# Reshaping a nanobody against a PadR regulator

Let's begin with a tyrosine. It sits on a helix of our target, a PadR family transcriptional regulator from Gemmatimonadota, and the CDR2 and CDR3 loops of our starting nanobody meet around its ring.

Here is the target: MTALAPRDLLILAVLADGPSHGYGIIKAVEDRSEHDVLLDPANLYRCLRRMSADGWIDEVEARTGDDRRRTYRITAKGRAILRHEARRLESLLRGLRPSLAGQKR

And here is the starting nanobody: QVQLVESGGGLVQAGGSLKVSCAASGRLDDDYILAWFRQAPGKEREFVSGIFASGFTLYADSVKGRFTISRDNTKNTVSLQMDSLKPEDTAVYYCAAVRFDFFDMDSADGMDYWGQGTQVTVSS

Predicted structure:
């Protein structure tokens, strides 16, 4: 598995906080990225189907018969993927900080 | 409210082509998917193809490479070009619209709007 796209990382992070339906995920990703990452319904649908097929997320059963919204949750595998990526990005950021401050080391 | 009206069905020989179209009256939000389902005699309604407002497309495995969905947001129409038709494609083709949050390509349940359907018959 290579590095996660920012969109995939944010979707997993949102679901790590709790189950959510598609519009909830779109709003949470937009909010967490301070509107720098925008999801449209098509991109989200594609990502959710792929992540479900890979076992990173699964669907939860609706509590009411009239609620037609599909709700997703992160799995243990998805959490492991998210943790691995978070460590990678933390390491990258630590290496970058001296360069951003203009320091030699 | 939204009404969906299909057109373009008919009889065609195997290997032939047909184009079906669907016009939506009223306004659909940008988060609506427009889709085609079909129902053959004695079978359940099944997903054929869908298209998001962005232009992203979905196809059932049985029609990939033979059918092409397109959408004209200015005319509120969706079309399905059906090439290399087979007798098993014979069905009533239904236009449908649904918010993406309710959409499941593996199920006809939960659609917000349905058209009346148009018959496509493919003779062997």
């Amino acid at each position: 598995m290579t590095a996660l796209a920012p969109r995939d990382l944010l979707i997993l992070a949102v679901l790590a906080d709790g189950p959510s339906h598609g519009y909830g995920i779109i709003k949470a990703v937009e909010d967490r990225s301070e509107h720098d990452v925008l999801l449209d319904p098509a991109n989200l649908y594609r990502c959710l189907r792929r992540m479900s097929a890979d076992g990173w997320i699964d669907e939860v059963e609706a509590r009411t018969g009239d609620d037609r919204r599909r709700t997703y949750r992160i799995t243990a595998k998805g959490r492991a993927i998210l943790r691995h990526e978070a460590r990678r990005l933390e390491s990258l950021l630590r290496g970058l900080r001296p360069s951003l401050a203009g320091q030699k080391r | 409210q939204v009404q969906l009206v299909e057109s373009g069905g008919g009889l065609v020989q195997a290997g032939g082509s047909l184009k079906v179209s669907c016009a939506a009256s009223g306004r659909l939000d940008d988060d609506y998917i427009l889709a085609w389902f079909r129902q053959a005699p004695g079978k359940e309604r099944e997903f054929v193809s869908g298209i998001f407002a962005s232009g992203f497309t979905l196809y059932a495995d049985s029609v990939k490479g033979r059918f092409t969905i397109s959408r004209d947001n200015t005319k509120n129409t969706v079309s399905l070009q059906m090439d290399s038709l087979k007798p098993e494609d014979t069905a009533v083709y239904y236009c449908a619209a649904v918010r993406f949050d309710f959409f499941d390509m593996d199920s006809a349940d939960g659609m917000d709007y349905w058209g009346q359907g148009t018959q496509v018959t493919v003779s062997s």

That tyrosine is the target's Y45; numbering is sequential along each chain, with no antibody scheme. Every structure and binding verdict here comes from computation, not experiment. Each round mutates the best nanobody so far, which we'll call the template.

## Round 1: F100->L, F102->H, D104->N

We start in CDR3. The binder's F100 nestles among target residues G22, Y23, I26, P41 and L44, while F102 rests against the target's R68 and R69, and D104 against its R70.

Predicted affinity falls sharply, and we keep the starting design. The model cannot place this variant reliably. Losing the ring at 100 could leave a hollow unfilled, but any of the mutations might be responsible.

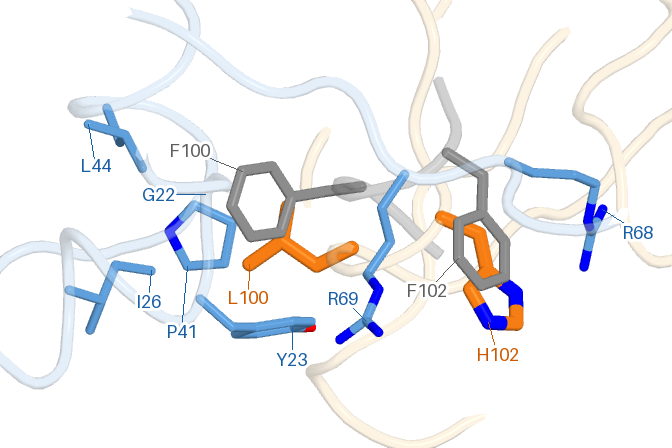
F100->L and F102->H are laid onto the earlier pose, with old side chains gray, new ones orange, and target residues, including Y23, P41, R68 and R69, blue. Throughout, dashed lines are the polar contacts of just the one model drawn; the text counts only contacts that most of the models share.

## Round 2: M105->E

The binder's M105, which lies against the target's R49, becomes glutamate.

Predicted binding is essentially unchanged, so the template stays. E105 does form a salt bridge with that arginine. Perhaps the attraction only repays the cost of stripping water from the charges and giving up the methionine's packing.

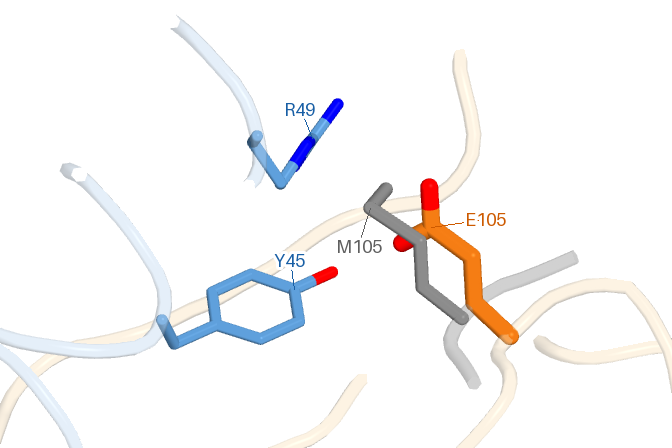
M105->E is shown with target residues Y45 and R49.

## Round 3: F103->W

Now a ring grows. The binder's F103 leans on the target's Y45, and its backbone hydrogen-bonds to the target's R70.

The mutation is predicted to be severely damaging and is dropped. No dependable arrangement emerges, possibly because the bulkier indole fits poorly beside the tyrosine.

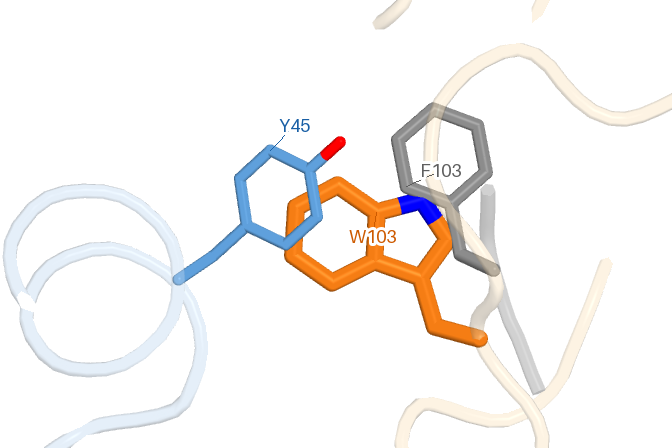
F103->W is laid onto the earlier pose beside the target's Y45.

## Round 4: D101->G

The binder's D101 hydrogen-bonds to the target's H21 and to the backbone of its G22 and Y23. It also touches target Y23 and R69, and pairs backbone to backbone with R70.

With glycine here, the nanobody is far less likely to bind, by the model, and the template stands. The binding geometry becomes uncertain. Glycine removes the carboxylate and adds flexibility, which probably costs the loop an anchor.

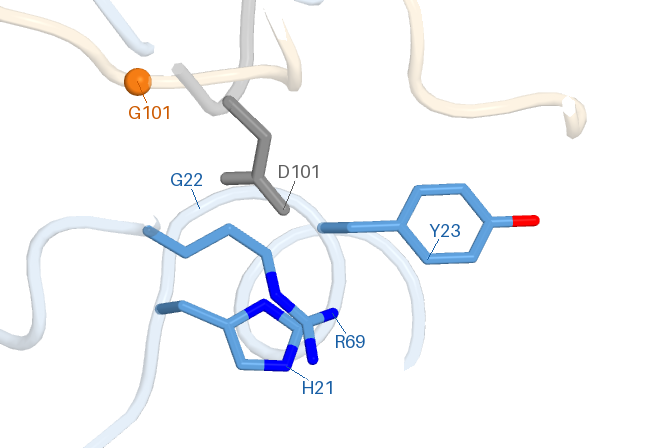
D101->G appears with target residues H21, G22, Y23 and R69.

## Round 5: D101->E, F102->Q, M105->E

That same aspartate, by the target's H21, G22 and Y23, now grows by one carbon. Alongside it, F102, against the target's R68 and R69, becomes glutamine, and M105, against the target's R49, becomes glutamate.

Predicted affinity rises, and all three mutations enter the template. E101 keeps the bonds to the target's backbone, though not the one to H21. Q102 hydrogen-bonds to target R68, and E105 pairs with target R49. Polar partners plausibly suit this arginine-rich surface. Since M105->E alone was neutral, we might suspect the other two, but cannot separate their effects.

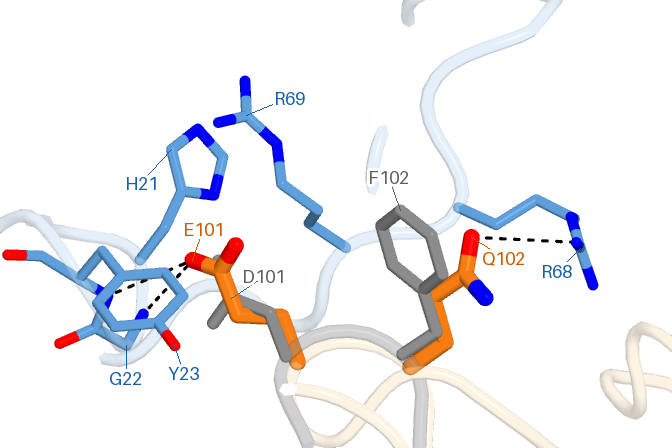
D101->E and F102->Q are shown with target residues H21, G22, Y23, R68 and R69.

## Round 6: R99->P

The binder's R99, early in CDR3, makes no lasting contact with the target.

Proline is predicted to be advantageous, and we carry it forward. It has no stable contact either, but its neighbours adjust: F100 picks up the target's I26, E105 settles against the target's R49, and D104 comes near the like-charged target E59. Proline may stiffen the loop in a useful shape; removing a positive charge near a basic surface may also help.

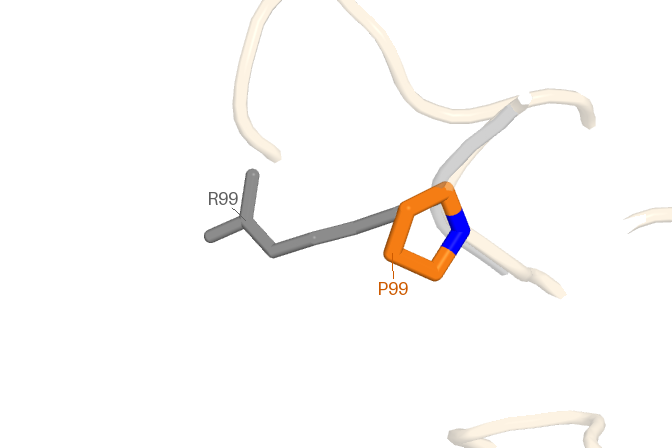
R99->P is shown, with no target residue near enough to draw.

## Round 7: F52->Y, G110->D, D112->G

In CDR2, F52 touches the target's P41, A42 and Y45. In CDR3, G110 hydrogen-bonds through its backbone to the target's R68, and D112 forms a salt bridge with that arginine.

This combination is far inferior by the score, and we leave it behind. There is no trustworthy complex to inspect. The added hydroxyl might crowd a nonpolar patch, or relocating a glycine might reshape CDR3.

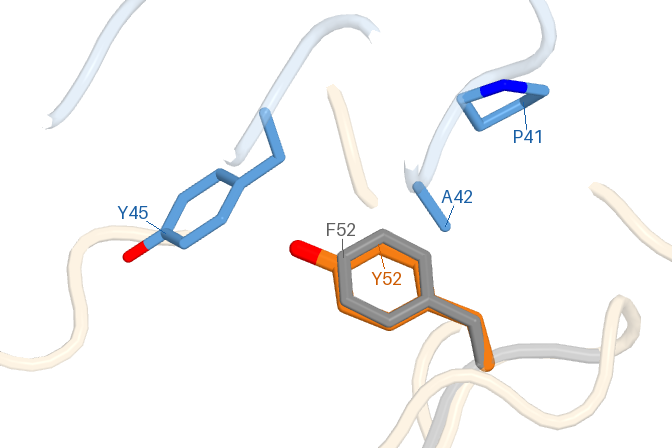
F52->Y is laid onto the earlier pose with target residues P41, A42 and Y45.

## Round 8: L58->K

The binder's L58, another CDR2 residue, sits against the target's Y45.

With lysine, predicted binding is greatly reduced, so leucine stays. The model settles on no convincing placement. A likely explanation is that a branched, greasy partner for the tyrosine gives way to a positive charge near the target's R49.

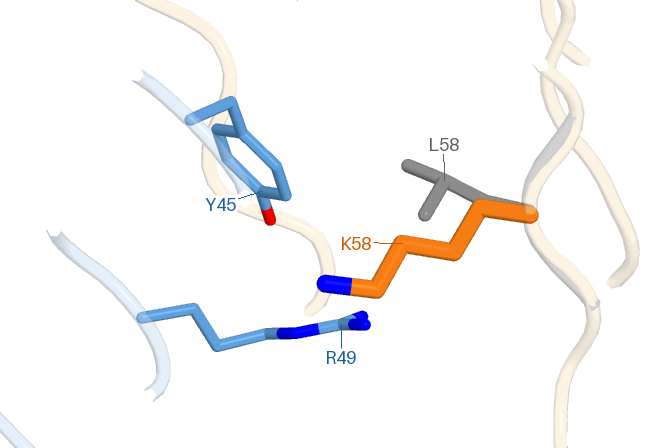
L58->K is laid onto the earlier pose near the target's Y45 and R49.

## Round 9: G110->S

The binder's G110, whose backbone bonds to the target's R68, acquires a small side chain.

Serine is predicted to be tolerated, with no clear gain, and the template keeps glycine. The same hydrogen bond persists, as we might expect when the backbone makes the contact.

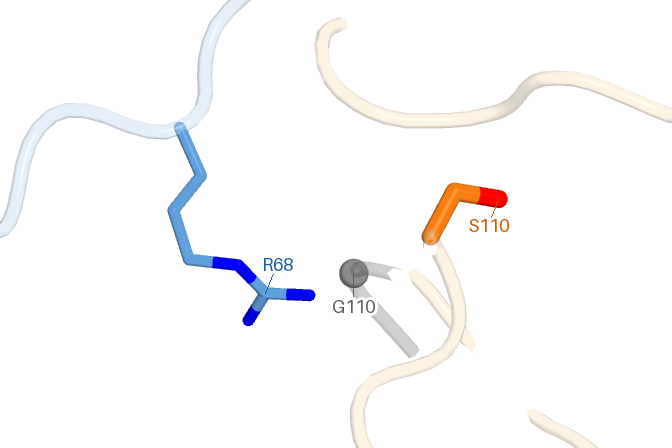
G110->S appears beside the target's R68.

## Round 10: F103->L

We return to the binder's F103, with its ring on target Y45 and its backbone bonded to target R70. This time it becomes leucine.

Predicted affinity falls steeply, and the mutation is discarded. The variant has no well-defined binding mode. With both a larger ring and a smaller aliphatic group faring badly, this spot seems to need phenylalanine's size and flatness.

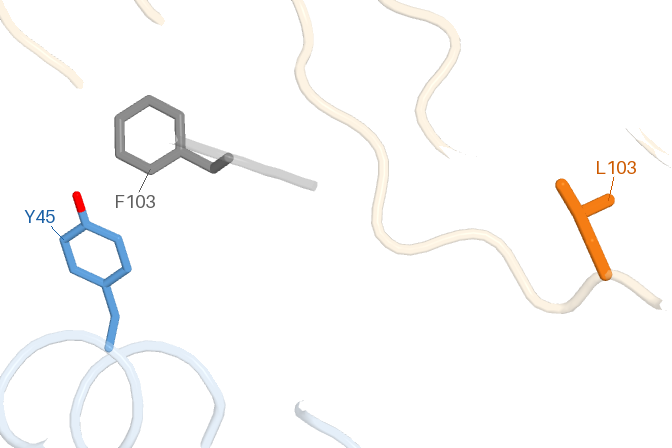
F103->L is laid onto the earlier pose next to the target's Y45.

## Round 11: F56->P, F103->W, G110->L

The binder's F56 lies against the target's A42 and R46. It changes together with F103, the partner of target Y45 and R70, and G110, the partner of target R68.

By the model, this variant is much less likely to bind, and the template holds. Here we do have contacts to read. W103 and L110 preserve those of their predecessors, while P56 keeps target A42 but loses R46. That hardly explains so large a drop, although tryptophan is a suspect, given round 3.

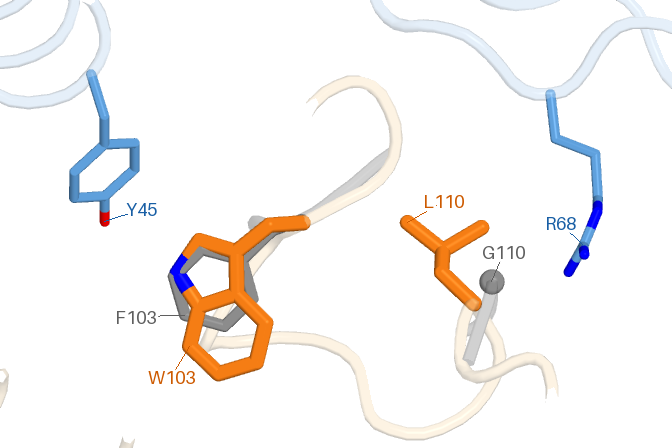
F103->W and G110->L are shown with the target's Y45 and R68.

## Round 12: D31->E, D104->Y, D112->T

Three binder aspartates change. D31, in CDR1, touches and hydrogen-bonds to the target's Y23. D104 lies against the target's R70, near its E59, and D112 pairs with the target's R68.

Together they are predicted to be highly damaging, and none is kept. The nanobody's position is too uncertain to assign contacts. Shedding negative charge beside arginines may matter, but no mutation is isolated.

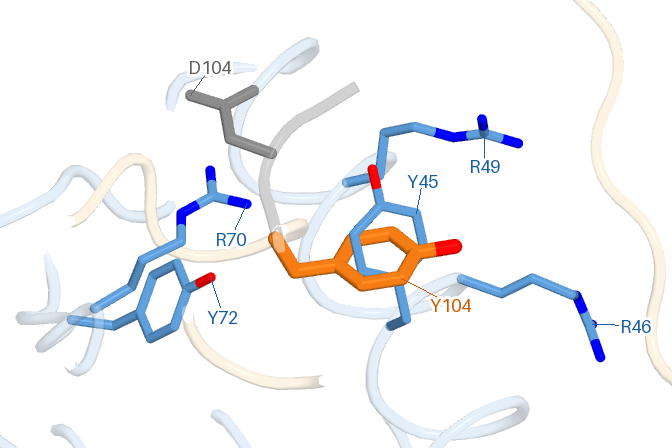
D104->Y is laid onto the earlier pose among target residues Y45, R46, R49, R70 and Y72.

## Round 13: E105->P

The binder's E105 lies along the target's R49 and forms a salt bridge with it.

Proline here is far inferior by the score, so glutamate remains. No reliable complex is found. Charge loss alone seems insufficient, because methionine did about as well as glutamate; proline may instead distort the backbone.

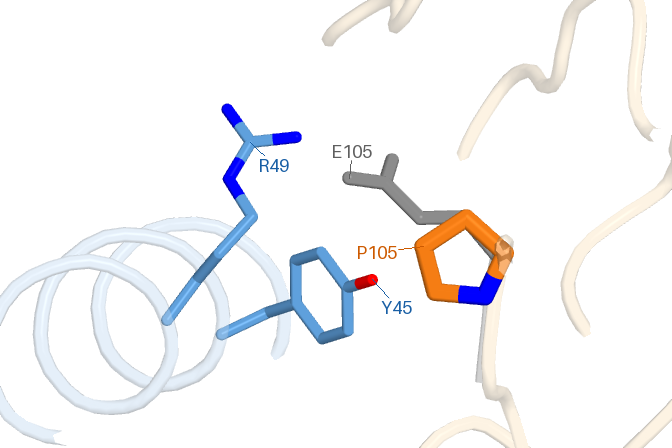
E105->P is laid onto the earlier pose with the target's Y45 and R49.

## Round 14: F100->M

Now the binder's F100 changes alone, within the hollow formed by target G22, Y23, I26, P41 and L44.

Predicted binding is strongly reduced, and we retain phenylalanine. The model offers no credible docking. Methionine is hydrophobic too, so the hollow probably favors a broad, rigid ring, which would also fit the leucine variant of round 1.

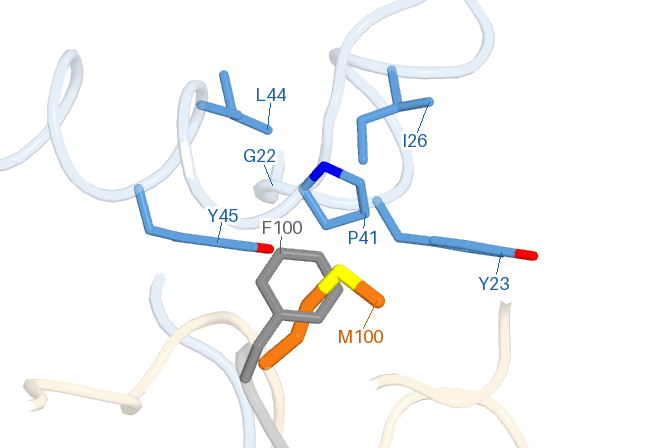
F100->M is shown among target residues G22, Y23, I26, P41, L44 and Y45.

## Round 15: E105->Y

The binder's E105, still paired with the target's R49, becomes tyrosine.

Predicted affinity falls a long way, and the template is unaltered. Again, the contacts cannot be read with confidence. Methionine and glutamate are both slender and flexible, so a bulky ring may simply not fit.

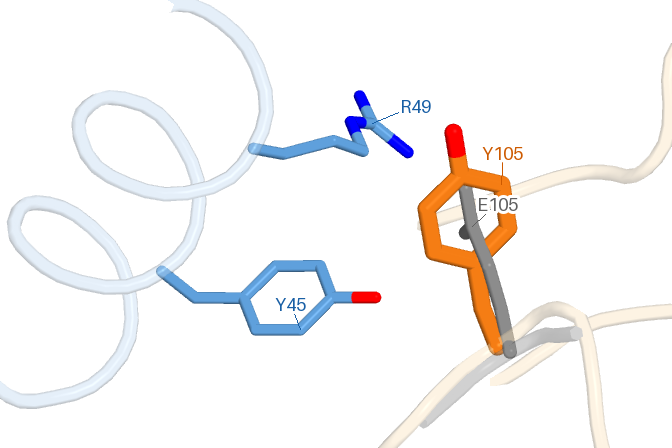
E105->Y is laid onto the earlier pose beside the target's Y45 and R49.

## Round 16: T57->P

In CDR2, the binder's T57 has no persistent contact with the target.

Predicted binding is improved, and P57 joins the template. The proline makes no steady contact itself. Over in CDR3, however, E105 gains a backbone hydrogen bond to the target's Y45, and D106 a salt bridge to the target's R49. A stiffer CDR2 may adjust how the whole nanobody sits.

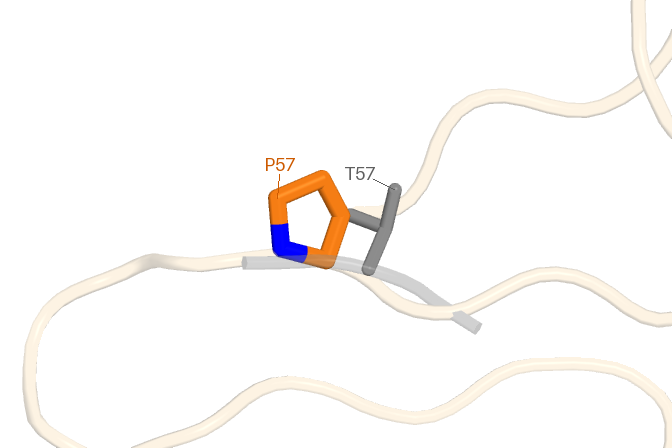
T57->P is shown, with no target residue close enough to include.

## Round 17: F56->D

The binder's F56, resting on the target's A42 and R46, becomes aspartate.

This variant is superior by the score and becomes the template. D56 still touches target A42 and now forms a salt bridge with R46, which also gains a hydrogen bond with the backbone of the binder's P57. Meanwhile, F100 loses target I26, and D112 its bridge to target R68. Engaging the arginine's charge apparently outweighs those losses.

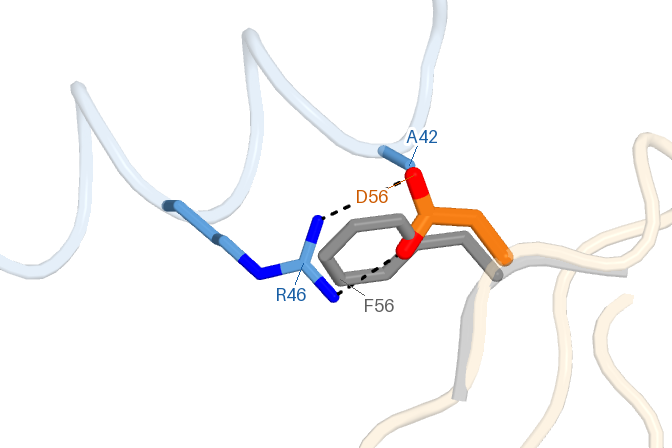
F56->D appears with the target's A42 and R46.

## What this target wants

The best design overall carries F56->D, T57->P, R99->P, D101->E, F102->Q and M105->E. Its predicted binding is greatly improved over the start, and its interface is modelled with confidence.

Here is its sequence: QVQLVESGGGLVQAGGSLKVSCAASGRLDDDYILAWFRQAPGKEREFVSGIFASGDPLYADSVKGRFTISRDNTKNTVSLQMDSLKPEDTAVYYCAAVPFEQFDEDSADGMDYWGQGTQVTVSS

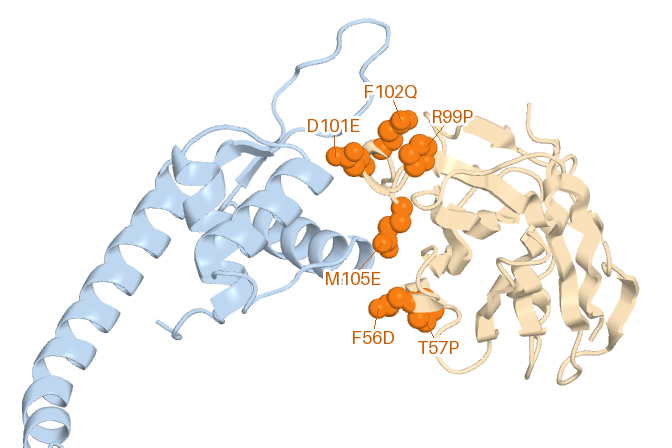
The whole final complex is shown with the target pale blue, the binder pale orange, and side chains that differ from the start as orange spheres.

So what do the predictions favor? First, phenylalanine at binder positions 100 and 103, one in the hollow by the target's Y23 and P41, the other against its Y45. The binder's F52 and L58 complete the nonpolar surround of that tyrosine, though F52 is never changed alone.

Second, they favor well-placed acids. The binder's E101 bonds to the target's backbone at G22 and Y23 and, in the final complex, to H21 as well. Binder D56 meets target R46, binder D104 meets target R70, and binder E105 and D106 meet target R49. A new salt bridge guarantees nothing, though: at 105, methionine scores about as well.

Third, they favor proline at binder positions 57 and 99, where the original residues make no steady contact but sit beside ones that do.

As for what to avoid, the predictions argue against replacing either central phenylalanine, and against glycine at binder position 101, lysine at 58, and proline or tyrosine at 105.